Mutants of a minibinder against an Amphi-Trp domain protein

The target is an Amphi-Trp domain-containing protein from Halobacteria.

Target sequence: MVEDRTTDGKRIAQLLSSEVSSREDSGLDGLEVVNADADVEPSADGELAYEIAFREDGDETTDGDDGDAVLAEVYVHDERVRVEFRERVDAAADAAEEVGLRVRPKAVRPPRTLVFVEDGAEVKRATDVFVAVL

Starting binder sequence: NSKIKELEKIKKKLKEAYNEVFEISQILEKSGLDEKEEDKIYKKLDKIQDVLLREIFKVEKEIERLKQ

Folding the sequences together gives this model.
Amino acid sequence: MVEDRTTDGKRIAQLLSSEVSSREDSGLDGLEVVNADADVEPSADGELAYEIAFREDGDETTDGDDGDAVLAEVYVHDERVRVEFRERVDAAADAAEEVGLRVRPKAVRPPRTLVFVEDGAEVKRATDVFVAVL
Amino acid sequence: NSKIKELEKIKKKLKEAYNEVFEISQILEKSGLDEKEEDKIYKKLDKIQDVLLREIFKVEKEIERLKQ
Repeated sequence: MVEDRTTDGKRIAQLLSSEVSSREDSGLDGLEVVNADADVEPSADGELAYEIAFREDGDETTDGDDGDAVLAEVYVHDERVRVEFRERVDAAADAAEEVGLRVRPKAVRPPRTLVFVEDGAEVKRATDVFVAVL
Repeated sequence: NSKIKELEKIKKKLKEAYNEVFEISQILEKSGLDEKEEDKIYKKLDKIQDVLLREIFKVEKEIERLKQ
């Protein structure tokens, strides 16, 4: 199917955000999409489309809400999506490798893991990574 | 096709360079340099990785173009 195998980065990012926002089972109800830019235009360097954050339903103990609340940033490139994990970075790398997604460690402090979603068929694998890191 | 084969080799080397930059960051983390000096080096390593990723993707796009 064209949409299952789309390589349009903006379309891939939309499919991923729909999966995270669905709130049906599979463990993703602990996450939410925030700071979405519906007008984002892909670029060669990647443009921030939205963030995936830990949902704050009744959790009174989260003091690290600013930096610790964001699990990953989602960037759109012309022909792929780059998911940049800010939390659970080792678990994200292991899970992404297990499901066959491209993974790169970013040379920054604190460390980040880059996971690439390179067509629409990989979106389900990307959601599996998010489930695994929760 | 020999052009595709050479581009695949270039892509492999770019990926290896990316990993070496990450290895440098691991050594830097243990270096004991003051934080301001470490931060300057991390920023340069990050920019180098950005360039390497851009080149990897450009090579991949050229390979795909040649397969048409």

All structures here are computed, and every effect on binding is inferred from those models rather than measured.

1. Q49R replaces a glutamine on the binder's second helix that hydrogen-bonds to the backbone of target Pro105 and Ala107 and lies against Lys106 and Ala107. Predicted affinity decreases sharply from the starting design, which remains the current lead. No reliable binding mode emerges, probably because arginine cannot reproduce the amide's close fit to the backbone.

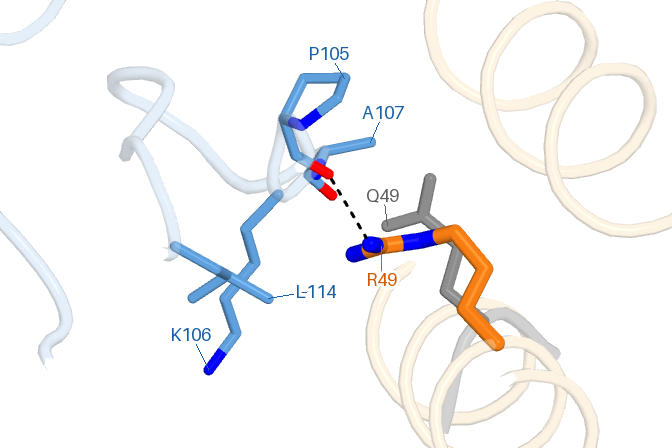
Q49R, with the old side chain gray, the new one orange, and target Pro105, Lys106, Ala107 and Leu114 blue. The close-ups each come from a single predicted structure, whose polar contacts are dashed; some don't hold up in repeat predictions, and the text doesn't count them.

2. E38Q and D50K come together on the second helix, where Glu38 forms a salt bridge with target Arg109 and Asp50 has no consistent partner. The mutant ranks higher and becomes the current lead. Gln38 hydrogen-bonds to Arg109, Lys50 has no lasting contact, and binder Phe22 now also reaches target Lys106, Ala107 and Pro111. The binder may sit more snugly, but neither mutation can be credited alone.

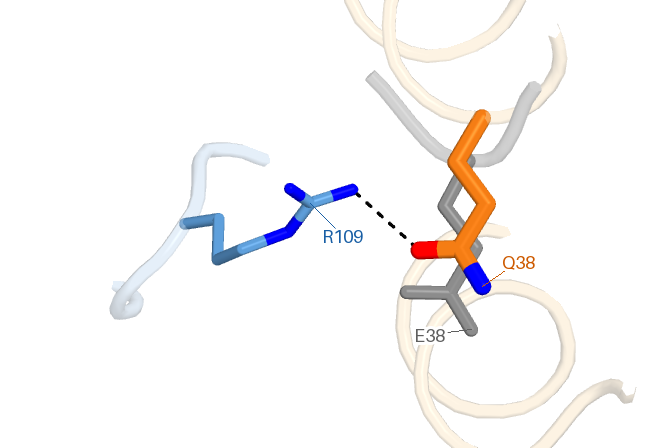
E38Q beside target Arg109.

3. F57V changes a second-helix phenylalanine that rests on target Arg80, Arg102 and Phe116. The result is a large predicted loss, and the binder's placement becomes uncertain. Valine presumably lacks the reach and flat face that suit a patch of arginines and an aromatic ring.

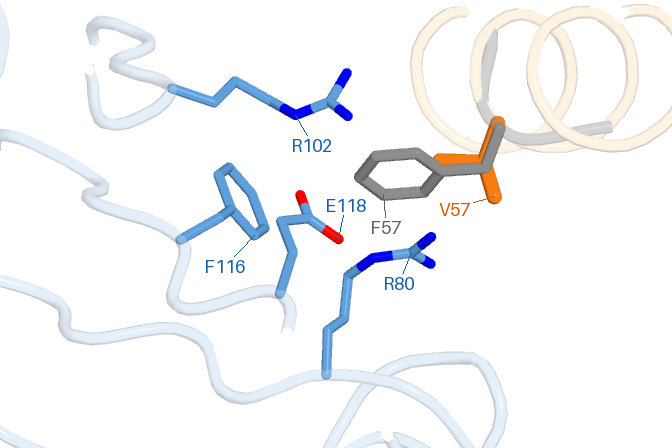
F57V overlaid on the earlier pose, with target Arg80, Arg102, Phe116 and Glu118.

4. D46P and E60R alter two second-helix acids: Asp46 grazes target Lys106, and Glu60 pairs with target Arg102. This mutant ranks far lower than the current lead and has no dependable pose. Proline may distort the helix and arginine may repel Arg102; either could be responsible.

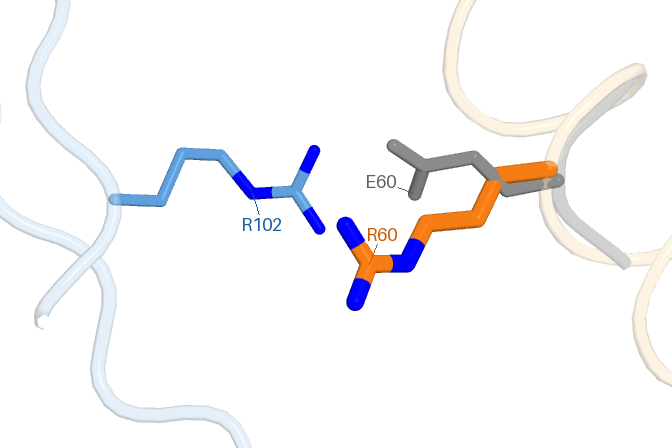
E60R superposed on the earlier pose, near target Arg102.

5. F22L and F57D involve both helices. Phe22, on the first, covers target Pro105, Lys106, Ala107 and Pro111, while Phe57 meets target Arg80, Arg102 and Phe116. Predicted affinity decreases steeply, leaving the complex poorly defined. Lost aromatic packing is a likely cause, though this pair cannot show which ring matters more.

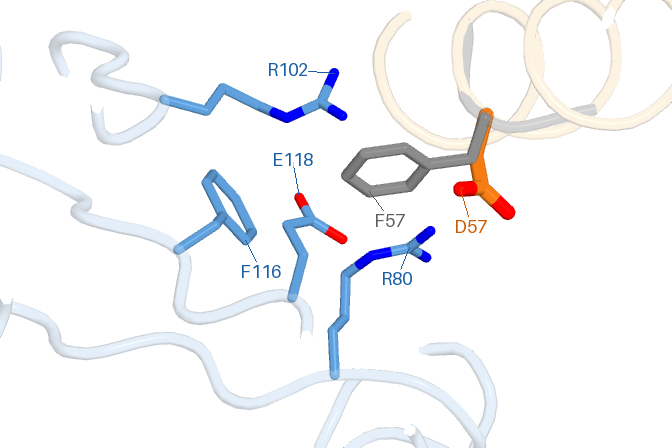
F57D placed on the earlier pose, among target Arg80, Arg102, Phe116 and Glu118.

6. S25I and E29W lie a turn apart on the first helix. Ser25 touches target Ala107, and Glu29 lies along target Arg109 in a salt bridge. A large predicted loss follows, with no convincing docking. The added bulk may crowd this target loop, or the charge pair may be missed.

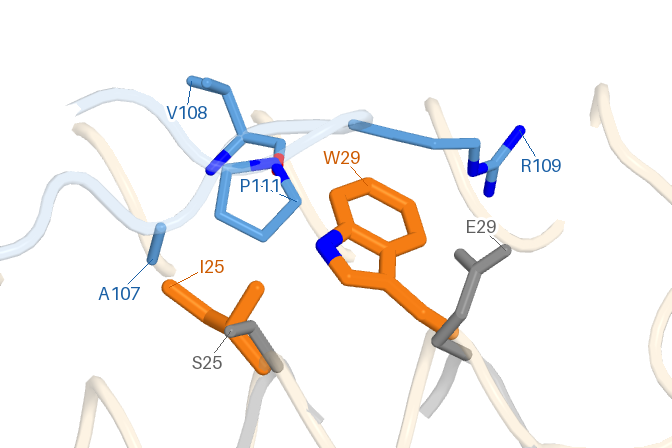
E29W and S25I overlaid on the earlier pose, with target Ala107, Val108, Arg109 and Pro111.

7. F22Y adds a hydroxyl to the binder ring lying by target Pro105 and Pro111, and F57L replaces the ring against target Arg80, Arg102 and Phe116. The pair ranks much lower, and its contacts cannot be trusted. The hydroxyl may be hard to accommodate, or leucine may cover too little surface.

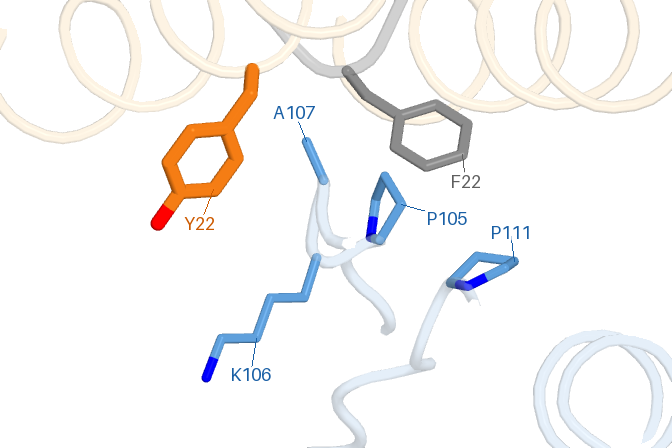
F22Y with target Pro105, Lys106, Ala107 and Pro111.

8. F22L now appears alone, changing the side chain that covers target Pro105, Lys106, Ala107 and Pro111. Predicted affinity decreases greatly, and the model no longer places the binder securely. Hydrophobicity alone seems insufficient here; this stretch of the target probably needs a broad, flat ring.

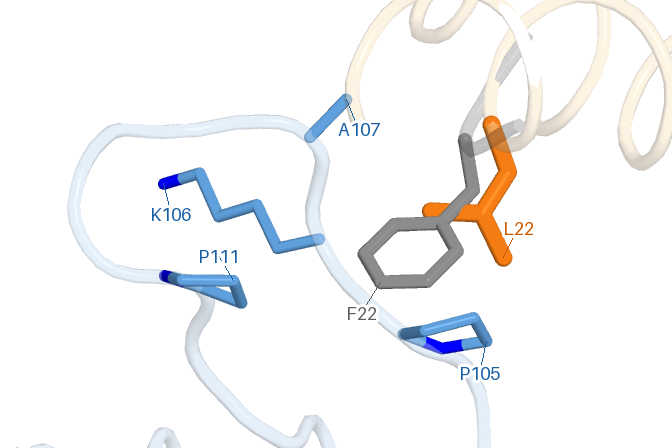
F22L superposed on the earlier pose, beside target Pro105, Lys106, Ala107 and Pro111.

9. F57E substitutes an acid for the ring that contacts target Arg80, Arg102 and Phe116. It brings a large predicted loss and no well-defined complex. A carboxylate might seem a natural partner for arginines, but charge apparently cannot replace the ring's packing.

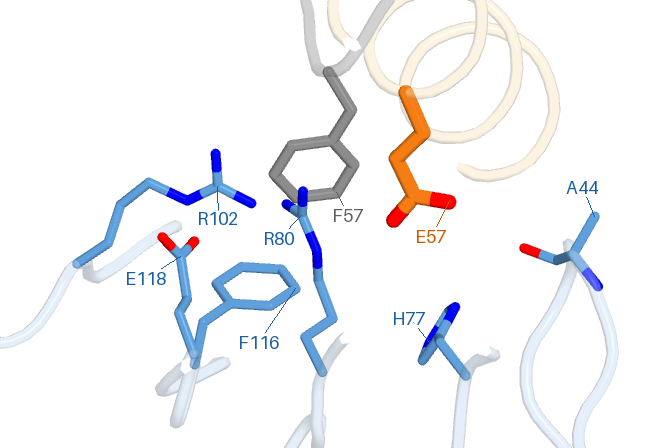
F57E with target Ala44, His77, Arg80, Arg102, Phe116 and Glu118.

10. D46Y puts an aromatic residue where the binder's aspartate just brushes target Lys106. The mutant ranks far lower, without a credible pose. So light a contact does not explain the size of the effect, although limited room or the loss of negative charge near a basic loop could contribute.

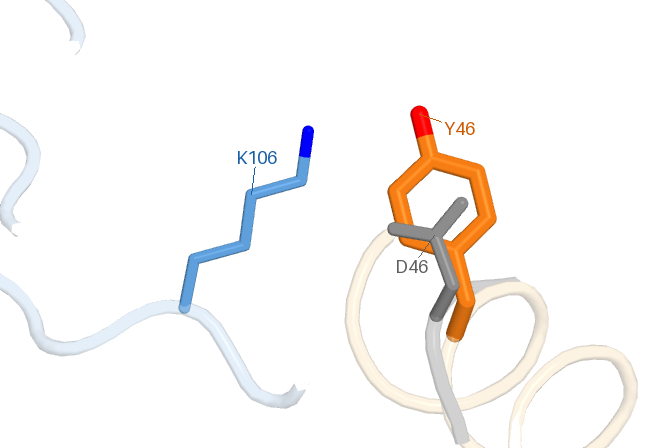
D46Y placed on the earlier pose, next to target Lys106.

11. E60I exchanges the glutamate salt-bridged to target Arg102 for a branched hydrophobic residue. Predicted affinity increases, and the mutation joins E38Q and D50K in the current lead. Ile60 packs against Arg102 and binder Phe57 adds a contact with target Glu118, although binder Lys11 now sits near the like charge of Arg102. Nonpolar packing along this arginine seems to be worth more than the salt bridge.

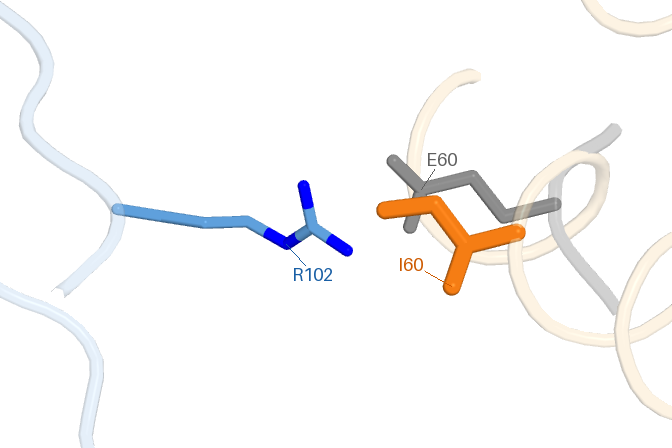
E60I beside target Arg102.

12. S25W and Q49F change two binder residues that touch target Ala107, with Gln49 also hydrogen-bonding to the backbone there and at Pro105. The predicted loss is large, and no reliable arrangement is found. Phenylalanine cannot make those side-chain hydrogen bonds and tryptophan may not fit, but their effects are not separated.

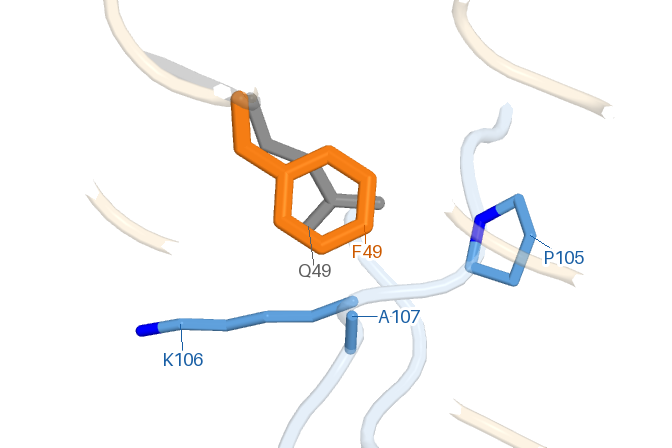
Q49F overlaid on the earlier pose, with target Pro105, Lys106 and Ala107.

13. V21F enlarges a first-helix valine that only skims target Ala107. It ranks far below the current lead, with the binding mode unresolved. A lightly touching residue need not have space around it, and the ring may collide with the target loop or the binder's other helix.

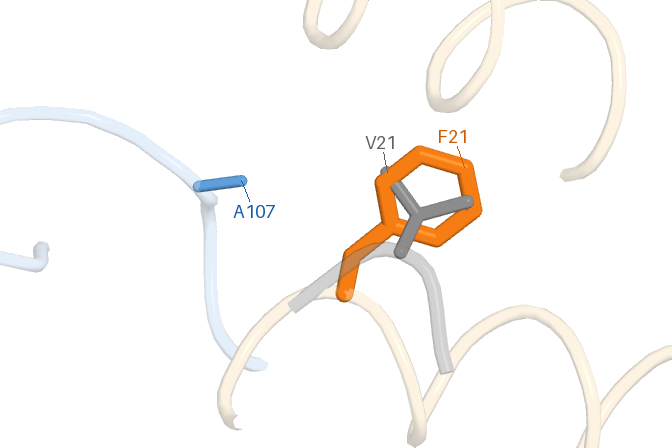
V21F superposed on the earlier pose, near target Ala107.

14. Q26M replaces a first-helix glutamine in marginal contact with target Pro111. Predicted affinity decreases sharply, and the docking becomes doubtful. The two side chains are similar in size, and the contacts offer no clear explanation.

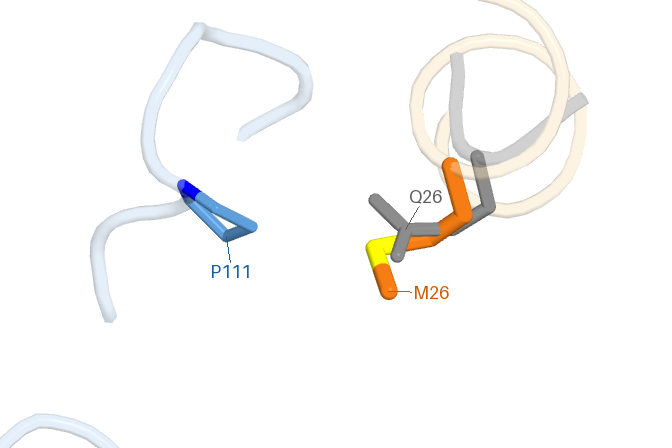
Q26M placed on the earlier pose, beside target Pro111.

15. I56A trims a second-helix isoleucine that scarcely reaches target Arg104. This gives a predicted gain, and the mutation is carried into the current lead. Ala56 has no persistent target contact, so no new interaction accounts for the result. Perhaps the smaller side chain lets its neighbours settle more comfortably.

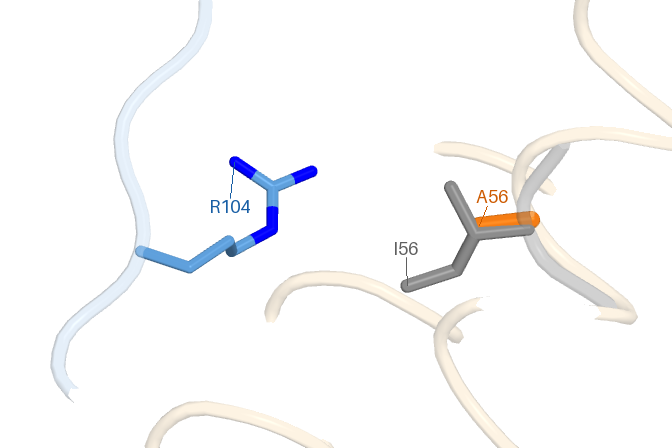
I56A with target Arg104.

16. F57P replaces the binder ring that now contacts target Arg80, Arg102, Phe116 and Glu118. The mutant ranks much lower and cannot be positioned with confidence. As with valine and glutamate, the missing ring is the likely cause, and proline may also bend the helix.

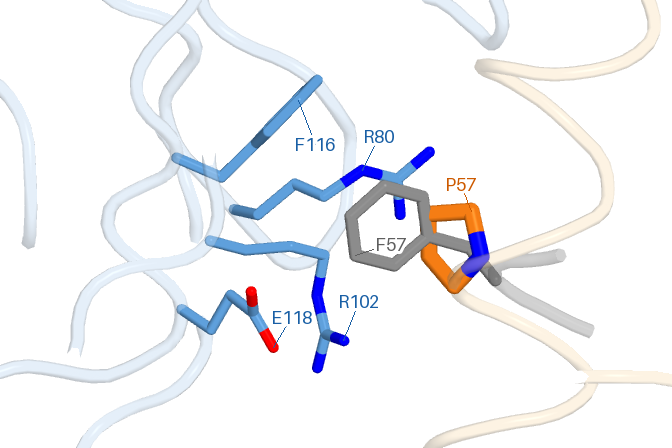
F57P overlaid on the earlier pose, among target Arg80, Arg102, Phe116 and Glu118.

17. K15R alters a first-helix lysine that lies against target Arg104 despite their like charges. Predicted affinity is essentially unchanged, so the current lead keeps Lys15. Arginine makes the same contact and carries the same charge, presumably preserving the balance of packing and repulsion.

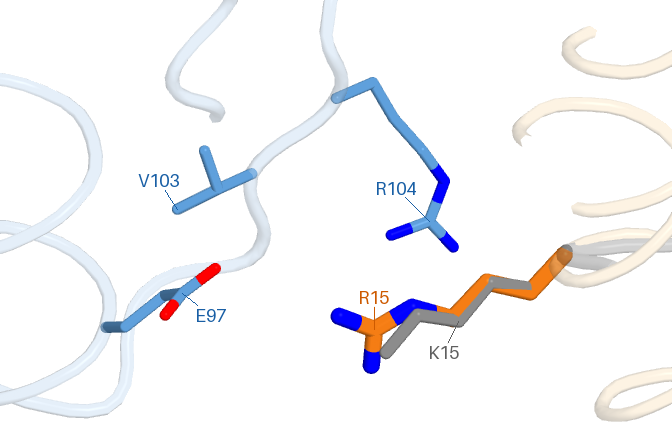
K15R with target Glu97, Val103 and Arg104.

18. F22L is paired with K61R. Binder Phe22 still covers target Pro105, Lys106, Ala107 and Pro111, while Lys61, on the second helix, leans on target Glu79. The outcome is a large predicted loss with no trustworthy pose. F22L caused such a loss by itself, so little can be concluded about K61R.

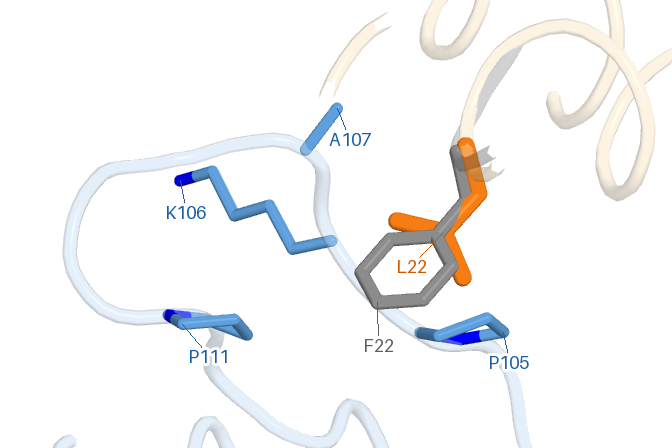
F22L placed on the earlier pose, with target Pro105, Lys106, Ala107 and Pro111.

19. I60A shortens the isoleucine packed against target Arg102. Predicted affinity decreases greatly. Ala60 hardly reaches the arginine, and although two like-charge approaches disappear (binder Lys11 to target Arg102, and binder Glu64 to target Glu118), that does not compensate. This suggests that isoleucine helps through its own packing, beyond simply removing the glutamate.

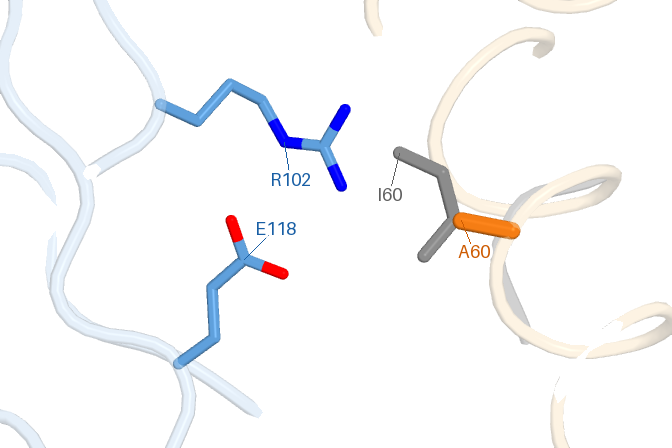
I60A beside target Arg102 and Glu118.

The best design in the series is mutant 15, which carries E38Q, D50K, I56A and E60I. It ranks far higher than the starting design, and its interface is predicted with confidence.

Final binder sequence: NSKIKELEKIKKKLKEAYNEVFEISQILEKSGLDEKEQDKIYKKLDKIQKVLLREAFKVIKEIERLKQ

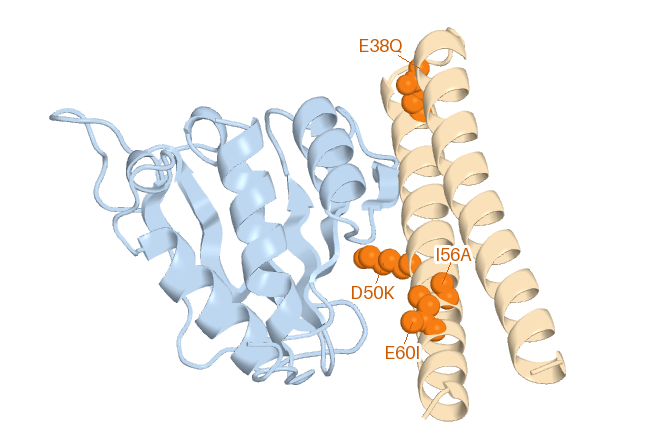
The whole final complex, with the target pale blue, the binder pale orange and the side chains that differ from the start as orange spheres.

The predictions favor a binder that closely fits the target's strand and loop from Pro105 to Pro111. That means phenylalanine at binder position 22 for broad packing and glutamine at 49 for hydrogen bonds to the target backbone. Binder Tyr18 and Tyr42 also lie on this stretch, though neither is varied, and binder Glu29, Gln38 and Asp39 give target Arg109 acidic and polar partners.

At the patch formed by target Arg80, Arg102 and Phe116, the models prefer packing to simple charge pairing: phenylalanine at binder position 57 and a substantial nonpolar side chain such as isoleucine at 60, with a small alanine nearby at 56. Binder Leu53 against target Phe116 and binder Arg54 paired with target Asp45 add contacts whose importance is untested. Binder position 15 accepts lysine or arginine.

The predictions argue against replacing either phenylalanine, putting arginine at 49 or shrinking residue 60 to alanine. They also disfavor aromatic bulk at 21 or 46 and methionine at 26, even though the original residues there make only glancing contact with the target.